# Redesigning a minibinder against AsnC

Target, the bacterial transcriptional regulator AsnC (possibly a single domain): MPENYRIDNLDQAILTALMENARIPYAELAKQLAVSPGTIHVRVEKMKQAGIIEGTRVQVNPKKLGYDVCCFIGINLKSAKDYPSALAKLQALDEVVEAYYTTGHYSIFMKVMTRSIDELQTVLIHKIQTIDEIQSTETLISLQNPILRDVKP

Starting binder, 80 residues: GLYIIEVKGDIEELFNNPEKALELVIKTAKEKFGISEDMIKQPQVDGYKDTDEDGDPYLRLDAVAEVDDEEDFLDVIVYN

The two are predicted to dock like this:
Amino acid sequence: MPENYRIDNLDQAILTALMENARIPYAELAKQLAVSPGTIHVRVEKMKQAGIIEGTRVQVNPKKLGYDVCCFIGINLKSAKDYPSALAKLQALDEVVEAYYTTGHYSIFMKVMTRSIDELQTVLIHKIQTIDEIQSTETLISLQNPILRDVKP
Amino acid sequence: GLYIIEVKGDIEELFNNPEKALELVIKTAKEKFGISEDMIKQPQVDGYKDTDEDGDPYLRLDAVAEVDDEEDFLDVIVYN
Repeated sequence: MPENYRIDNLDQAILTALMENARIPYAELAKQLAVSPGTIHVRVEKMKQAGIIEGTRVQVNPKKLGYDVCCFIGINLKSAKDYPSALAKLQALDEVVEAYYTTGHYSIFMKVMTRSIDELQTVLIHKIQTIDEIQSTETLISLQNPILRDVKP
Repeated sequence: GLYIIEVKGDIEELFNNPEKALELVIKTAKEKFGISEDMIKQPQVDGYKDTDEDGDPYLRLDAVAEVDDEEDFLDVIVYN
């Protein structure tokens, strides 16, 4: 069945506004877009049911919480069949904040955040490199993160 | 749930006559999805005009059906 929800120009405008300010009152947004507040409500609920809007959450700066180290770790697995078990072990590590199953040189490319280089060393040696499925790792320390933004609706 | 369907109709007539747009939505919901008329309690449907990827105009008719304790949403997409 076609569960393909069609994004129209009104939906794009609603998403753009909500991605900028998720707390905008629907009455104000309706005025800006020349529709009723009920129309905004229905469209937002439709996009939630379609899975386009997944929810809202606060945006947090990890450095202000003391996470001074951000790095990317490329992982080569001993065998492609090891991916599910390797992923499960990596997912158990709170320091791993993003992970991707990739093509190319690495099997898994992931983002790790720690409070210090000493903590990174502990995580790498004692939590990551001890995983039997892993053949090798390569660590890239992130020096800056100057571009972080959402896709356009 | 969410119910989506494309139908043929007069875009300008339905855009300018929201009560006729409601009639089309009710007919479509009953014939295509088995949604009874009394579950759609809107007094009218205010259509939204747009164009598809090929540049063809359409009218989007948004509606809500109350089924048991849940809301079901309808997208009736009208092409000339």

The target site combined an N-terminal loop, an acidic pair (Asp8 and Asp11) and a helix bearing basic Arg43 and Lys46. The binder faced it with four strands. All structures and outcomes here were predicted by computation, and none was measured. Every mutation was made in the binder.

## Round 1: L2A, Y79N

Binder Leu2, on strand 1, rested against target Lys46, while binder Tyr79, on strand 4, hydrogen-bonded to target Arg6. Shrinking both gave a variant that scored far below the start. It could not be placed reliably on the target, perhaps because the shorter side chains no longer reached their partners.

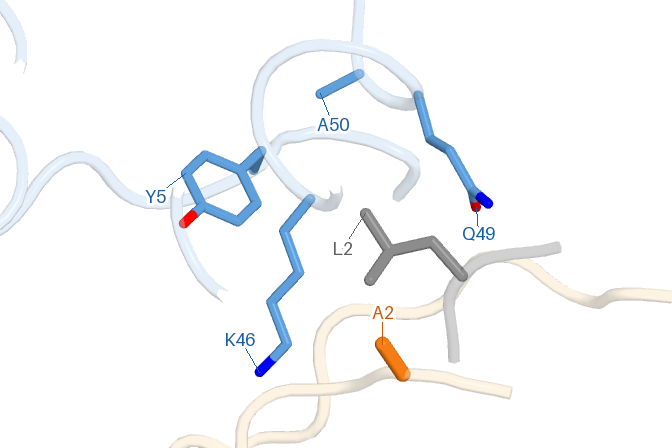
L2A is overlaid on the earlier pose, with the old side chain gray, the new one orange and target Tyr5, Lys46, Gln49 and Ala50 blue. In every panel, a dashed line is a polar contact in that particular model; the text goes by what most predictions agree on, which may be fewer bonds.

## Round 2: I4Y, D52W

Binder Ile4 only grazed target Asn4 and Tyr5, and binder Asp52, on strand 2, grazed target Arg6. The pair scored above the start and became the running best.

Trp52 lay against target Arg6 and Asp8, whereas binder Tyr4 found no lasting partner. Among other shifts, binder Tyr58 gained a hydrogen bond to target Asp8, and binder Tyr48 lost one to the target backbone. Trading a carboxylate for a broad ring near an acidic residue plausibly helped, though neither mutation was tested alone.

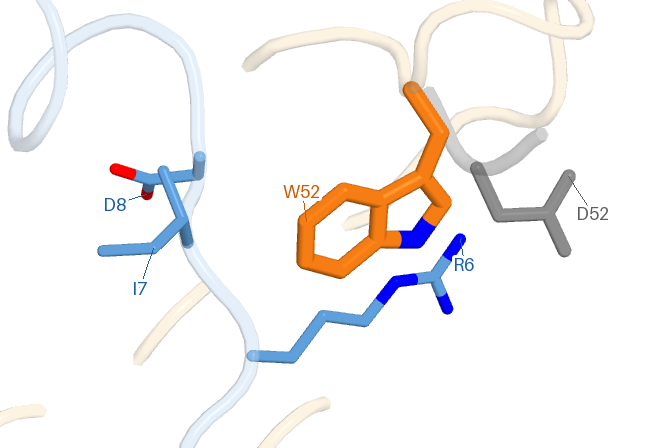
D52W is shown beside target Arg6, Ile7 and Asp8.

## Round 3: E53V, E71R

Two binder glutamates sat at the fringe: Glu53, in a loop, brushed target Gln12, and Glu71, on strand 4, brushed target Gln49. Their replacements scored far below the running best, with no dependable binding pose. Such faint contacts did not explain the drop.

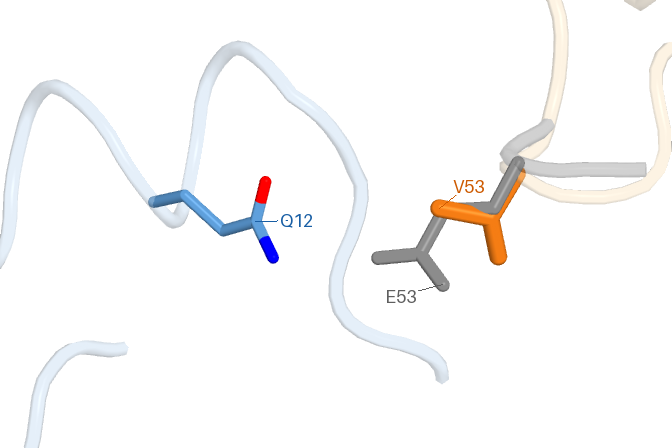
E53V is shown near target Gln12.

## Round 4: R60Y, D75E

Binder Arg60, on strand 3, formed salt bridges with target Asp8 and Asp11 and hydrogen-bonded to the backbone of target Arg6. Binder Asp75 paired with target Lys46. This variant scored far below the running best, and its placement was uncertain. D75E preserved charge, so the likelier cause was a neutral tyrosine facing the acidic pair.

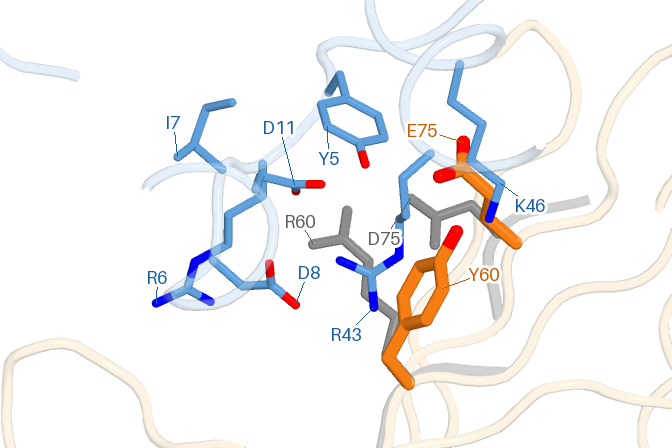
R60Y and D75E are overlaid on the earlier pose near target Asp8, Asp11 and Lys46.

## Round 5: E6D, R60Y, F73L, L74I

Alongside the salt-bridging Arg60, three binder residues changed. Glu6 grazed target Arg6, Phe73 covered target Val42, Glu45, Lys46 and Gln49, and Leu74 made a backbone hydrogen bond to target Lys46. The result scored far below the running best and lacked a credible pose. Losing the arginine was again a suspect, as was removing the ring from the target helix.

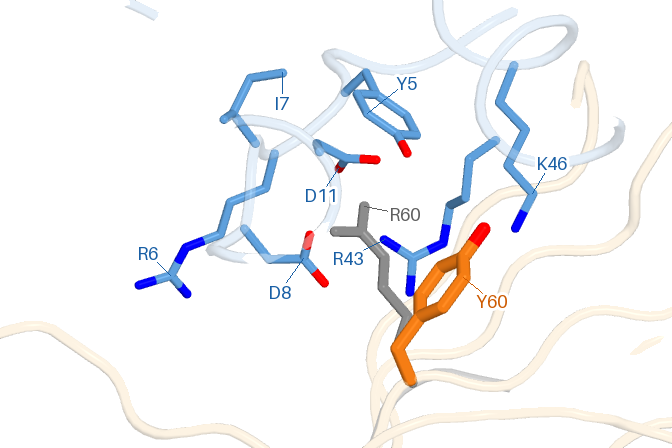
R60Y is overlaid on the earlier pose near target Arg6, Asp8 and Asp11.

## Round 6: Y4R, D62L

Binder Tyr4 had no steady contact, while binder Asp62, on strand 3, touched target Val42 and salt-bridged to target Arg43 and Lys46. Together the mutations scored far below the running best, leaving no reliable complex to inspect. Leucine probably deprived the two basic residues of a countercharge.

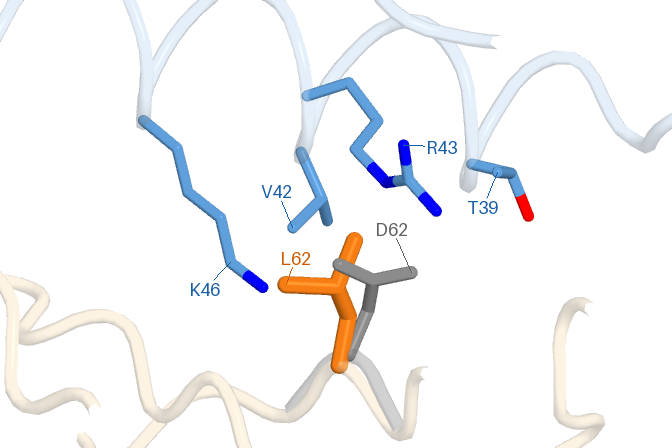
D62L is overlaid on the earlier pose near target Val42, Arg43 and Lys46.

## Round 7: L2I, Q42G

Binder Leu2 touched target Tyr5 and Lys46 and made a backbone hydrogen bond to target Gln49. Binder Gln42, in a loop, had no regular target partner. Scoring above the running best, this pair was carried forward.

Ile2 settled against target Lys46 and Gln49, binder Gly1 took over the backbone bond, and binder Tyr4 now met target Tyr5. Beta-branched isoleucine suits strands and glycine can relieve strain in loops, so either could have contributed.

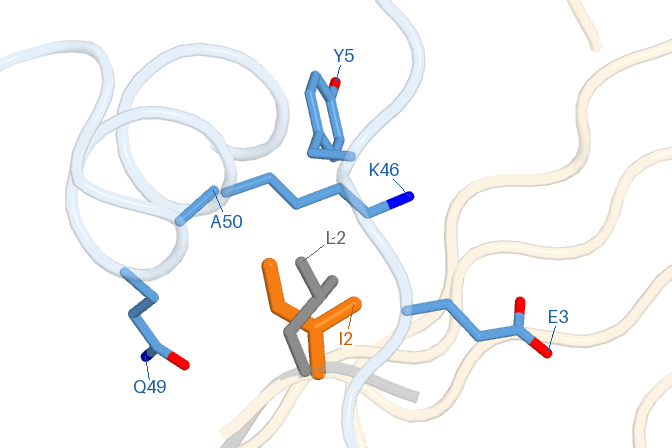
L2I is shown with target Tyr5, Lys46, Gln49 and Ala50.

## Round 8: P18K, T28A, D46H, D50S

Pro18 and Thr28, in binder helix 2, made no lasting target contact. On binder strand 2, Asp46 hydrogen-bonded to target Thr39, and Asp50 to target Asn9. The combination scored above the running best and replaced it.

His46 lay over target Gly38 and Thr39, and binder Ser50 kept the bond to target Asn9, now joined by binder Tyr48. Binder Leu74 lost its backbone bond. A ring may have suited the space beside the target's glycine, but the four effects could not be separated.

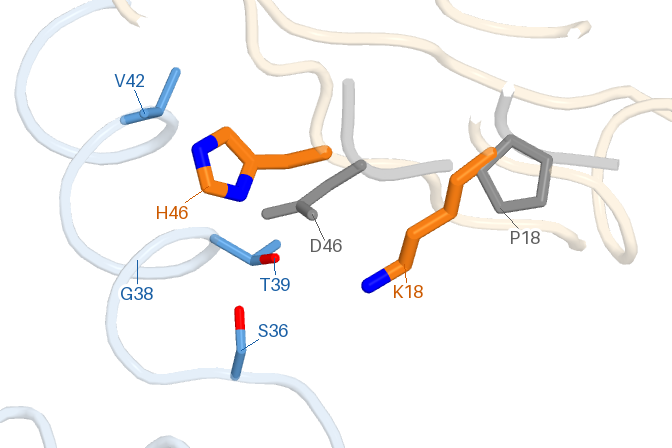
D46H and P18K are shown with target Ser36, Gly38, Thr39 and Val42.

## Round 9: H46D, Y48E, V64Y, D75E

In the binder, His46 covered target Gly38 and Thr39, and Tyr48 touched target Asn9, Leu10 and Val35. Binder Val64 brushed target Val42, and binder Asp75 paired with target Lys46. Changing all four produced a design that scored far below the running best, with no trustworthy pose. Swapping two rings for carboxylates may have stripped packing from an uncharged patch.

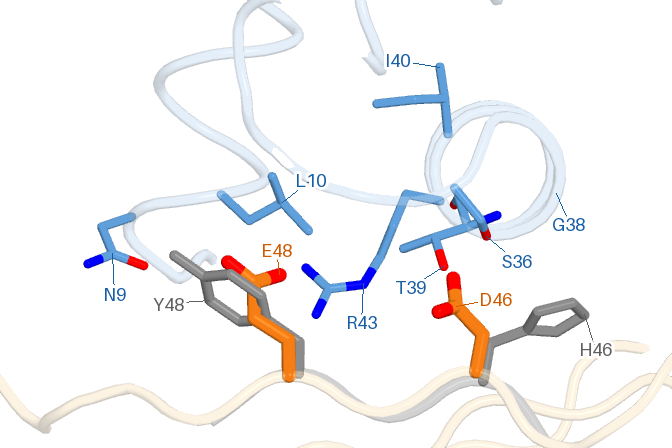
Y48E and H46D are overlaid on the earlier pose near target Asn9, Leu10, Gly38 and Thr39.

## Round 10: S50V, R60M

Binder Ser50 hydrogen-bonded to target Asn9, and binder Arg60 engaged the target's acidic pair. The nonpolar substitutes scored far below the running best and yielded no convincing complex. Valine has no hydroxyl and methionine no charge, so both polar attachments were probably lost.

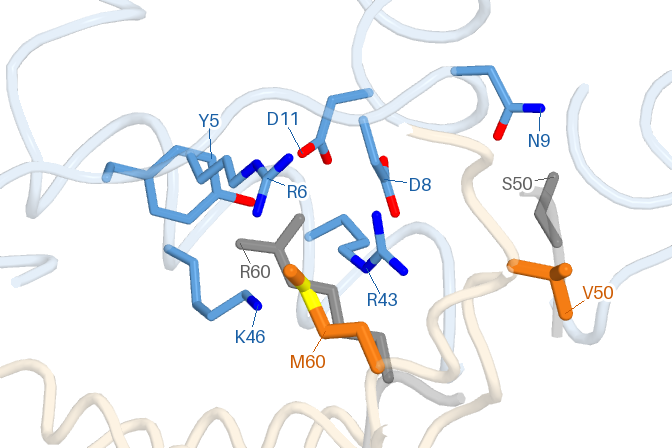
R60M and S50V are overlaid on the earlier pose near target Asp8, Asn9 and Asp11.

## Round 11: S50N, E53K

Binder Ser50, the partner of target Asn9, changed along with binder Glu53, which grazed target Gln12. The variant scored far below the running best.

Asn50 still bonded to target Asn9, but binder Tyr48 lost its hold on that residue. Binder Lys53 found no stable partner, and binder Glu71 gained a backbone bond to target Gln49. The larger amide may have displaced the tyrosine. Alternatively, Glu53, also replaced in round 3, mattered in a way its contacts did not reveal.

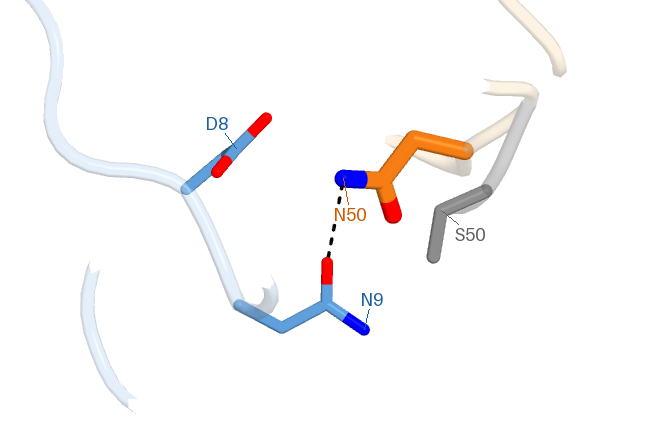
S50N is shown beside target Asp8 and Asn9.

## Round 12: E6M, H46T, S50D, D62N

These binder positions spanned the site: Glu6 touched target Pro2, His46 target Gly38 and Thr39, Ser50 target Asn9, and Asp62 the target's basic pair. The set scored far below the running best and could not be docked with confidence. Aspartate had been tolerated at position 50 earlier, so neutralizing Asp62 seemed a stronger suspect, consistent with round 6.

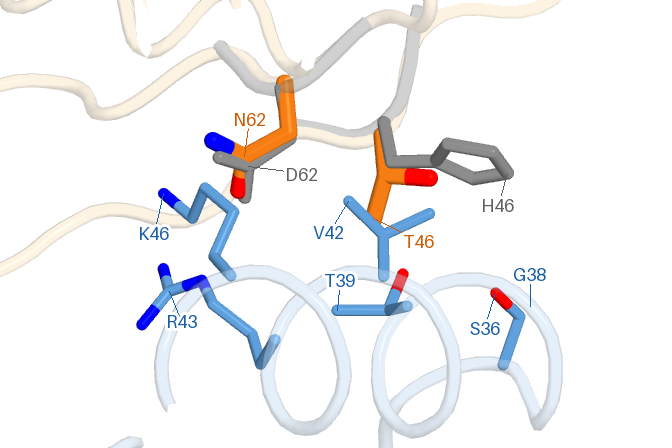
H46T and D62N are overlaid on the earlier pose near target Gly38, Thr39, Arg43 and Lys46.

## Round 13: R60K, F73Y

Binder Arg60 held target Asp8, Asp11 and the Arg6 backbone, while binder Phe73 lay along the target helix. These conservative swaps scored far below the running best.

Tyr73 kept the same neighbours. Lys60 lost the salt bridges and backbone bond, yet remained near the like charges of target Arg43 and Lys46. This suggested that arginine's longer reach and forked guanidinium mattered beyond charge alone, although a cost from the tyrosine's hydroxyl could not be excluded.

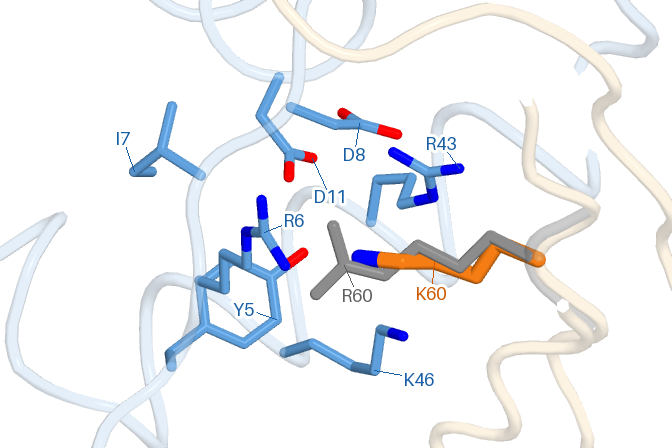
R60K is shown among target Arg6, Asp8, Asp11, Arg43 and Lys46.

## Round 14: H46D, S50D, W52D, R60K

Along binder strand 2, His46 met target Gly38 and Thr39, Ser50 target Asn9, and Trp52 target Arg6 and Asp8. All three reverted to aspartate, and the salt-bridging Arg60 became lysine. The design scored far below the running best, with its pose unresolved. It probably combined lost ring packing with the weakness suspected for lysine in round 13.

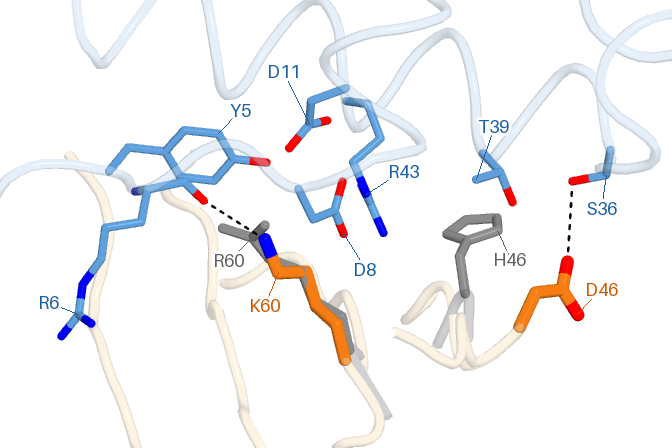
R60K and H46D are shown with target Asp8, Asp11, Thr39 and Arg43.

## Round 15: Y4R, R60P, F73H, D75N

Binder Tyr4 by now touched target Asn4 and Tyr5, hydrogen-bonding to the latter's backbone. Binder Arg60 and Asp75 supplied salt bridges, and binder Phe73 covered the target helix. Their substitutes scored far below the running best, and no reliable pose emerged. Besides removing salt bridges, the changes may have distorted strand 3, since proline lacks the backbone NH used in strand pairing.

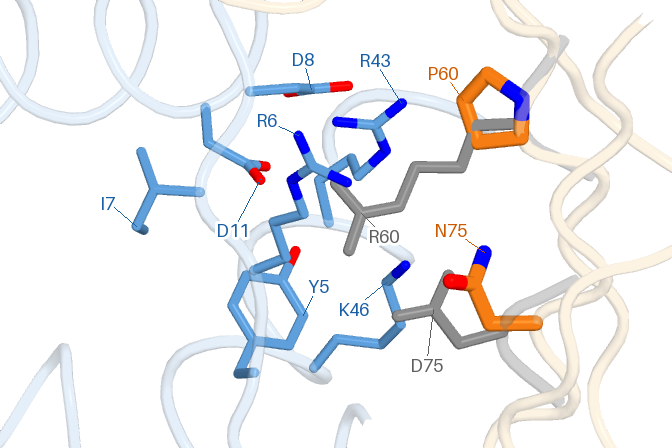
R60P and D75N are overlaid on the earlier pose near target Asp8, Asp11 and Lys46.

## Round 16: S50Y, F73N

Binder Ser50 bonded to target Asn9, and binder Phe73 rested on target Val42, Glu45, Lys46 and Gln49. This pair scored far below the running best, without a dependable placement. Tyrosine may have crowded position 50, while asparagine probably could not cover the helix as the ring had.

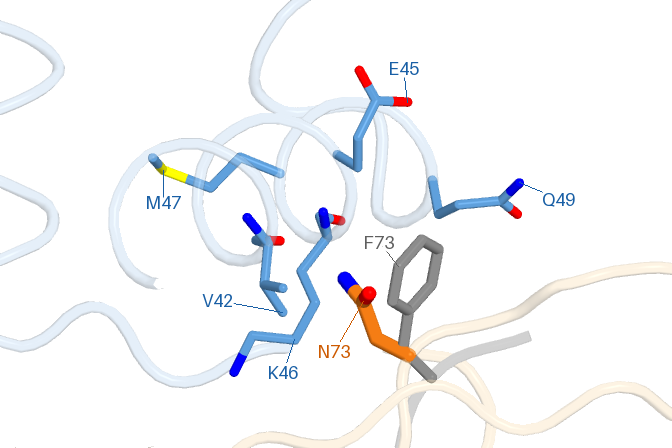
F73N is overlaid on the earlier pose near target Val42, Glu45, Lys46 and Gln49.

## The overall best design

The round 8 design scored far above the start and had a confidently predicted interface. It carried L2I, I4Y, P18K, T28A, Q42G, D46H, D50S and D52W.

Final binder: GIYYIEVKGDIEELFNNKEKALELVIKAAKEKFGISEDMIKGPQVHGYKSTWEDGDPYLRLDAVAEVDDEEDFLDVIVYN

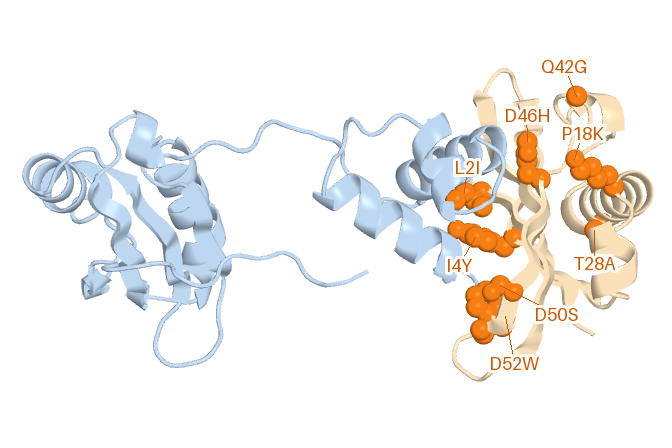
The final complex is shown with the target pale blue, the binder pale orange and side chains that differ from the start as orange spheres.

## What this target wants from a binder

The predictions favored matched charges at the centre: binder Arg60 facing target Asp8 and Asp11, binder Asp62 facing target Arg43 and Lys46, and binder Asp75 sharing that lysine.

Around these they favored binder rings: Tyr4 and Trp52 on the target's N-terminal loop, His46 over target Gly38 and Thr39, Tyr48 by target Asn9 and Leu10, and Phe73 along the basic helix. A branched nonpolar residue at binder position 2 and a small hydrogen-bonding one at 50 completed the face.

Because mutations always came in groups, these preferences remained inferences. The predictions disfavored variants that replaced binder Arg60, even with lysine, neutralized its Asp62, removed its interface rings, enlarged its Ser50 or, for unclear reasons, changed its Glu53.